# Side-chain chemistry at a minibinder's interface with DrsE

The binding site on the sulfur reductase DrsE from Thermoprotei mixes aliphatic and aromatic side chains with amides, hydroxyls and positive charges. A binder must cover the nonpolar surface while compensating the polar groups for the water it displaces.

The target sequence is: MYRIVVQINDAEKLASSLNSVINLRNDLQDAEIEVVFHQSAIKALLKNGNFVNTINDLISHRITVVGCRNSLNSQRLTEDMLLQGVKVVQAGVGEIVRKQAEGWIYLKL

The starting minibinder has 92 residues: NSEADRPYPFLPDMIAGEIRDFFGPDAPEPVKEIIRGFEAIEGPINARTAVSLLEPFEKIDPEALPEEFREPLREARQLRREIKELLARLES

The predicted pose of the binder on its target:
């Protein structure tokens, strides 16, 4: 029923932001959920990062996980450093705006 | 067209954040001025306004910048193009 695009942009809030996504999935089992990680939060998607099990769990529960190529570039990271199953778009802001224009609910966590 | 004038929540903050991400803390002053412009905006803006506020990046001479900021400038111009393409779809 709902389609929700979530912005996560702050590495210092990752633990709380990801817990909120988990709670969102648990509360809205039928929702389409996309989470866009950009700016410093792109680090959550690293193969060798601190949140590998959490990100894999999100993907396994039908959450679309999206990284921002512009954020990878600014953090001196490359797309091959990201977990399997992560999608990459050129600009996270552009993706979030595009989803809102398509009628998705915008949520900043 | 009412869809082309639709305001988007937090768009100024999202754009300011992307520009800061592209350029880093030592961004050239003309770029910092653009960032401050977005940060001064309280409330939503529409896509048309965002495209207009990003236009100054088109006027920055890439050869006048240190080499390290030329790719960030291309990224800022790319962001503007993506929003402009969205605006064009909304107007058609």

All structures and binding effects described here are model predictions, and experiments might show otherwise. Every mutation is made in the binder, on the best design so far, and is judged against that design.

## 1. Variant L79Y

L79Y is predicted to make the binder less sticky toward the target. Leu79, in binder helix 4, rests against target Val93, whereas the tyrosine variant cannot be placed reliably. A larger ring bearing a hydroxyl probably fits this nonpolar contact poorly, and leucine is kept.

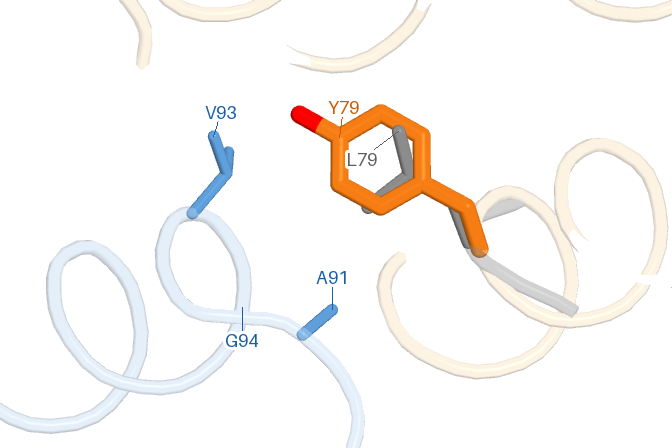
L79Y overlaid on the earlier pose near target Ala91, Val93 and Gly94, with the old side chain gray, the new one orange and target residues blue. Only one of the repeated predictions is pictured each time, with dashes for its possible hydrogen bonds; the text follows the consensus of the predictions, so the two can differ.

## 2. Variant E18L

The computed outcome of E18L is a loss of target engagement. Glu18, in binder helix 1, hydrogen-bonds to target His38 and lies against Val93. Leucine offers nonpolar surface but no hydrogen-bond acceptor, which may explain why no dependable binding mode emerges. Glutamate stays.

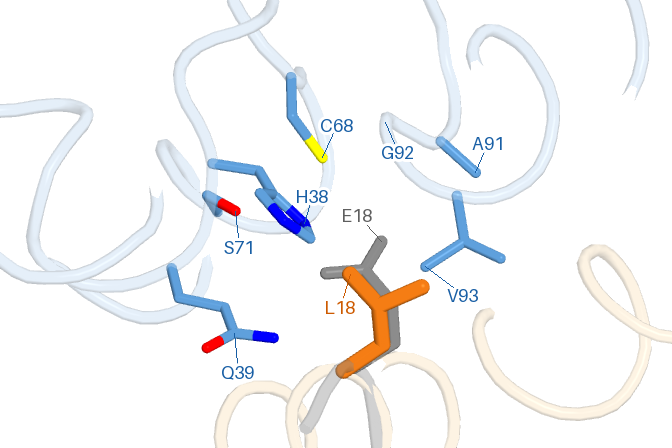
E18L overlaid on the earlier pose near target His38, Gln39 and Val93.

## 3. Variant E18Y

With E18Y, affinity is expected to decrease. Tyrosine can form hydrogen bonds, but its rigid, neutral ring is unlikely to reproduce glutamate's fit against target His38 and Val93. The variant's placement is uncertain, and it is set aside.

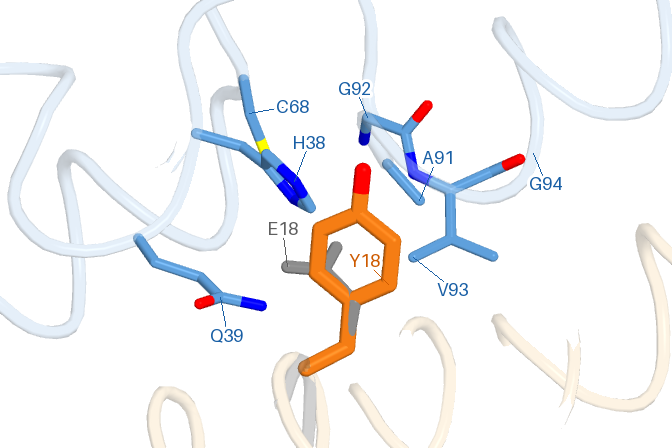
E18Y overlaid on the earlier pose near target His38, Cys68 and Val93.

## 4. Variant E75N

Next to the best design so far, the E75N variant is predicted to bind better. Glu75, in binder helix 4, only grazes target Asn70 and Asn73, while the shorter, neutral asparagine settles against Asn70. A close approach between two positive residues, binder Arg89 and target Arg98, also disappears. Either change could contribute, and E75N is carried forward.

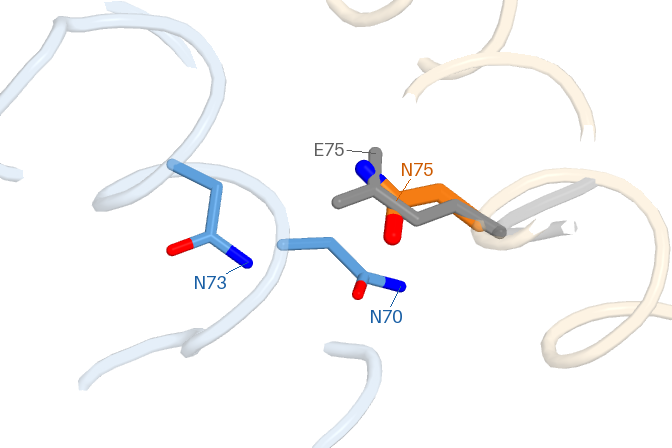
E75N beside target Asn70 and Asn73.

## 5. Variant M14H

The modelled complex bearing M14H is much looser than that of the best design so far. Met14, in binder helix 1, touches target Gln7, Val93, Ile96 and Tyr106; with histidine, no convincing arrangement is found. A flexible thioether presumably conforms to this largely hydrophobic patch as a polar ring cannot. Methionine remains.

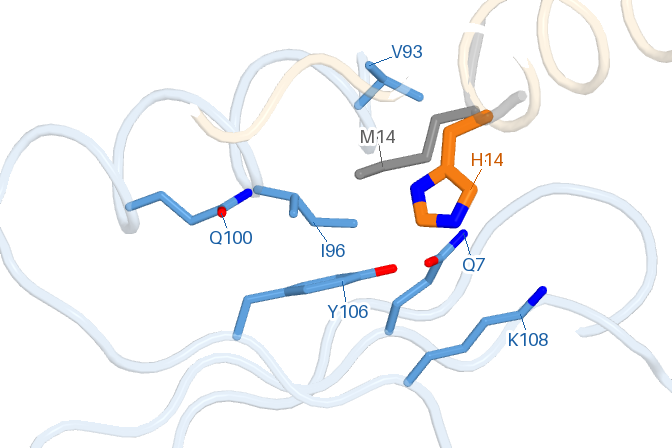
M14H overlaid on the earlier pose near target Gln7, Val93, Ile96 and Tyr106.

## 6. Variant A47L

A47L leaves the design a stronger predicted binder. Ala47, in binder helix 3, makes no lasting contact, but leucine reaches target Val97. The added hydrophobic contact appears to outweigh the return of binder Arg89 to the vicinity of target Arg98. A47L is retained.

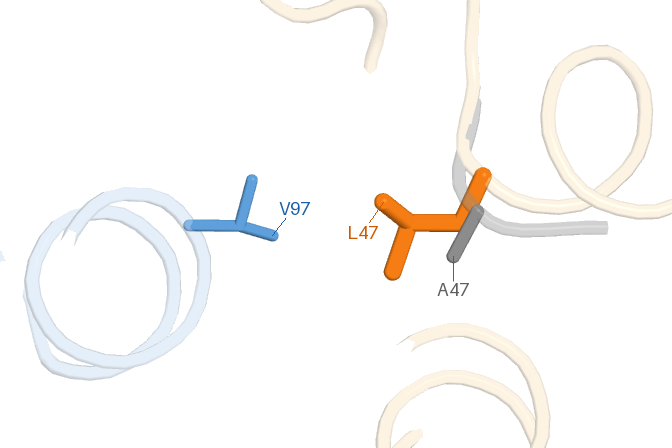
A47L beside target Val97.

## 7. Variant L11R

L11R renders the modelled binder far less sticky. Leu11, in binder helix 1, only brushes target Val93 and Val97, yet arginine leaves the complex without a well-defined geometry. Confining a long, charged group beside two valines is probably costly, and the mutation is dropped.

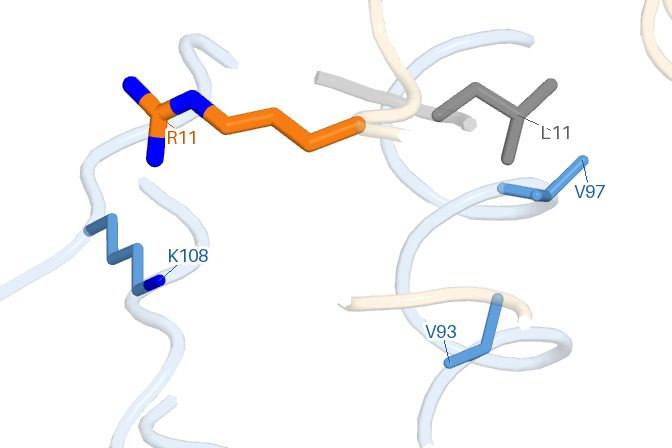
L11R with target Val93, Val97 and Lys108.

## 8. Variant D21E

For D21E, the predicted result is poorer engagement. Asp21, in binder helix 1, contacts target Gln39, makes a backbone hydrogen bond with Ser74 and also bonds to Gln75. Glutamate instead bonds to target Ser71 and the Gln39 backbone, lying against both residues and Ser74. These plausible contacts do not explain the loss. Aspartate is kept.

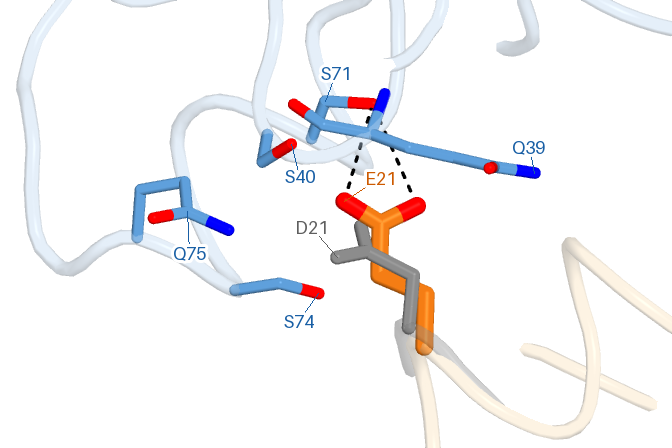
D21E among target Gln39, Ser71, Ser74 and Gln75.

## 9. Variant L86T

With L86T, affinity is expected to rise sharply. Leu86, in binder helix 4, lies against target Val97 and Arg98. Threonine keeps only the Val97 contact, and binder Glu82 gains a salt bridge to target Arg98, although binder Tyr8 loses touch with Val97. The smaller side chain may make room for the ion pair. L86T is carried forward.

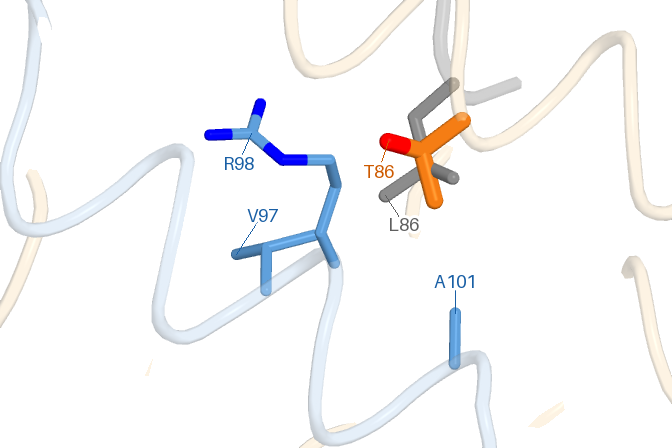
L86T beside target Val97, Arg98 and Ala101.

## 10. Variant P9F

Compared with the best design so far, the P9F variant is computed to bind far worse. Pro9, in a binder loop, lightly touches target Gln100 and Tyr106. Phenylalanine finds no stable contact, and hydrogen bonds from binder Glu18 to the target's Val93 backbone and from binder Asp21 to target Ser74 vanish. Proline's rigidity may help position the adjoining helix, and it stays.

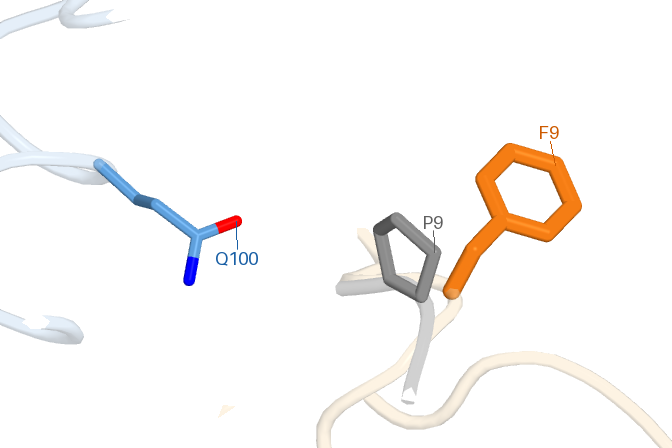
P9F near target Gln100.

## 11. Variant F22T

The complex bearing F22T is predicted to be about as tight as before. Phe22, in binder helix 1, rests on target Asn70, whereas threonine merely skims Asn70 and Ser74. Binder Asn75 gains a hydrogen bond to target Asn70, while binder Glu18 loses those to target Gln39 and the Val93 backbone. The changes may roughly cancel, and F22T is not adopted.

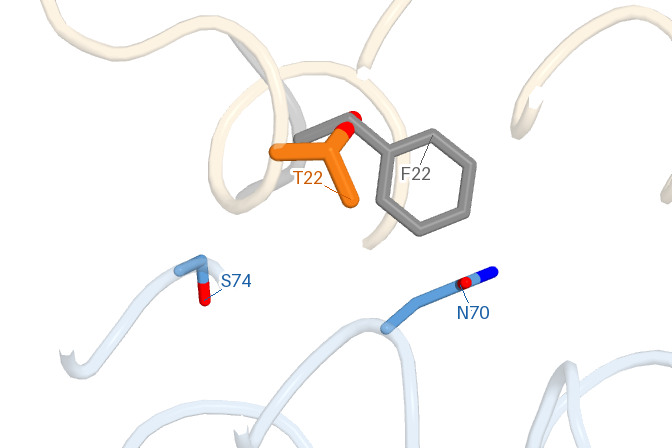
F22T beside target Asn70 and Ser74.

## 12. Variant F22I

F22I yields a stronger binder in the model. Isoleucine preserves the contact with target Asn70, while binder Pro9 and Phe10 gain contacts with target Tyr106 and Lys108, respectively. Binder Glu18 exchanges hydrogen bonds to target His38 and Gln39 for one to Asn70, and binder Gly17 loses its backbone bond to Gln39. The benefit may come from this wider reseating, and F22I is retained.

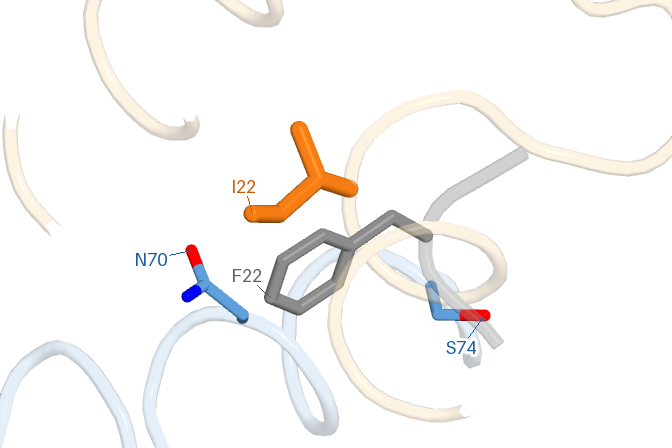
F22I beside target Asn70 and Ser74.

## 13. Variant Q78R

Q78R is predicted to leave the binder about as sticky as it was. At this position in binder helix 4, glutamine and arginine both lean on target Gln90, and the added charge gains no evident partner. Glutamine remains.

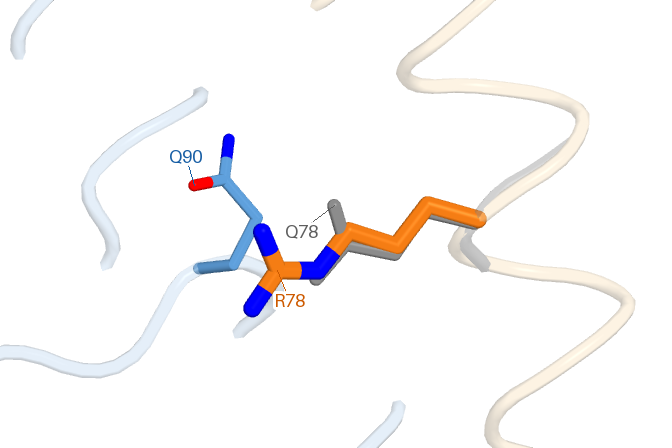
Q78R beside target Gln90.

## 14. Variant Y8A

The computed outcome of Y8A is a large loss of engagement. Tyr8, in the binder's N-terminal loop, lies against target Gln100, a contact alanine cannot sustain. Binder Arg6 loses its hydrogen bond to the Gln100 backbone, and binder Pro9 and Phe10 lose their respective contacts with target Tyr106 and Lys108. Binder Glu18 and Leu79 regain contacts with target His38 and Val93, evidently without compensating. Tyrosine seems to brace the loop and is kept.

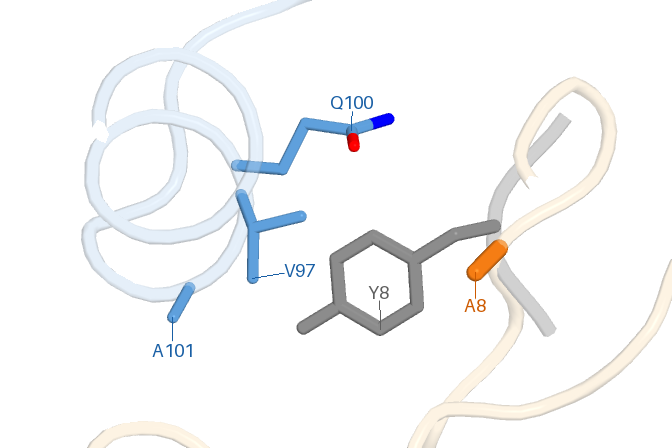
Y8A near target Val97, Gln100 and Ala101.

## 15. Variant P7V

With P7V, affinity is expected to stay about level. Neither proline nor valine at this binder loop position makes a persistent target contact, which probably accounts for the tolerance. The mutation is not carried forward.

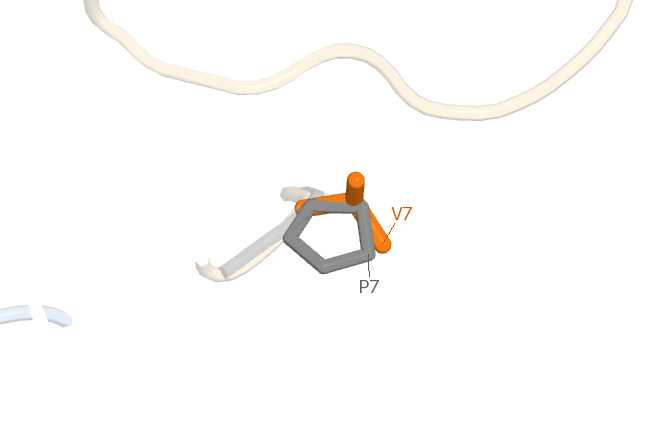
P7V, with no target residue close enough to be drawn.

## 16. Variant E18K

Relative to the best design so far, the E18K variant is predicted to bind far worse. Binder Glu18 now hydrogen-bonds to target Asn70 and the Val93 backbone while touching Ala91 and Val93. Lysine reverses the charge, cannot accept hydrogen bonds and gives no trustworthy complex. Together with E18L and E18Y, this suggests a need for the carboxylate, which stays.

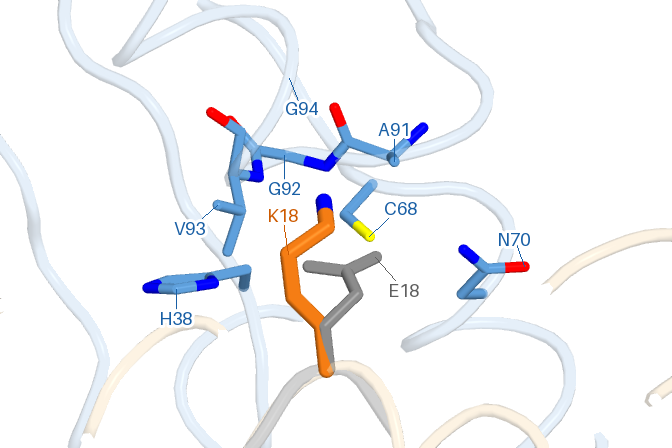
E18K overlaid on the earlier pose near target Asn70, Ala91 and Val93.

## 17. Variant T86Y

The modelled complex bearing T86Y is much looser. Binder Thr86 sits against target Val97, whereas the tyrosine variant's position is unresolved. Threonine outperforms both leucine and tyrosine here, suggesting limited space, and it is retained.

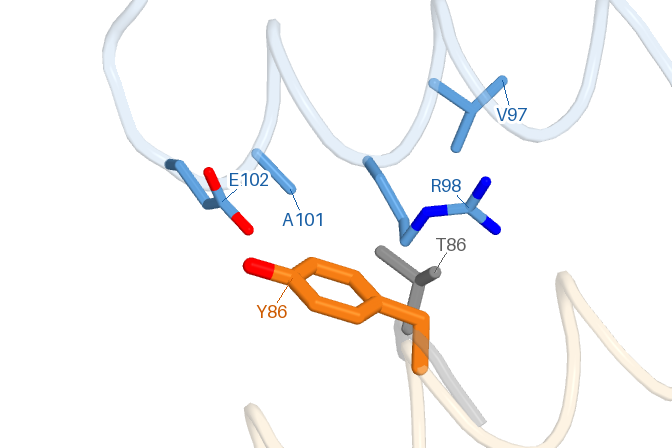
T86Y near target Val97, Arg98, Ala101 and Glu102.

## The resulting design and the preferences of the site

The best design overall combines F22I, A47L, E75N and L86T. Its interface is modelled with confidence, and it is predicted to bind far better than the starting design.

Its sequence is: NSEADRPYPFLPDMIAGEIRDIFGPDAPEPVKEIIRGFEAIEGPINLRTAVSLLEPFEKIDPEALPEEFREPLRNARQLRREIKETLARLES

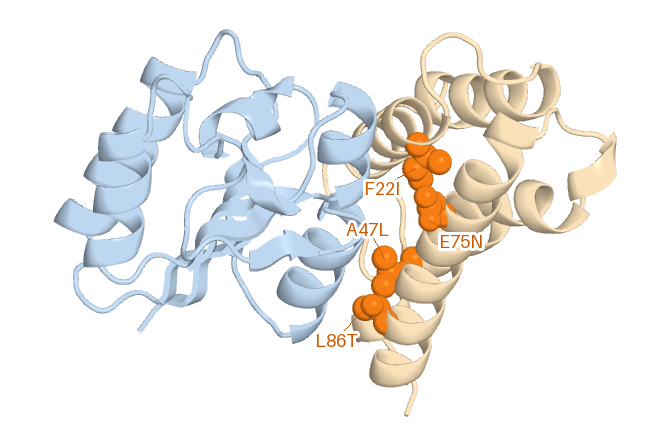
The final complex, with the target pale blue, the binder pale orange and side chains that differ from the start as orange spheres.

The predictions favor closely fitted nonpolar cover for target Val93, Ile96, Val97 and Tyr106. The binder supplies it with a flexible methionine at position 14, a leucine long enough to reach from 47 and a compact threonine at 86, beside the salt bridge from binder Glu82 to target Arg98. Toward the polar surface around target Asn70, they favor glutamate at binder position 18, aspartate at 21, isoleucine at 22 and a neutral amide at 75. Binder Tyr8 and Pro9 appear to hold the loop against target Gln100 and Tyr106.

Binder positions 7 and 78 tolerate the mutations tried. The predictions disfavor bulky rings at 9, 79 and 86, positive charge at 11 and 18, a polar ring at 14, a longer acid at 21, and removal of either the Tyr8 ring or the Glu18 carboxylate.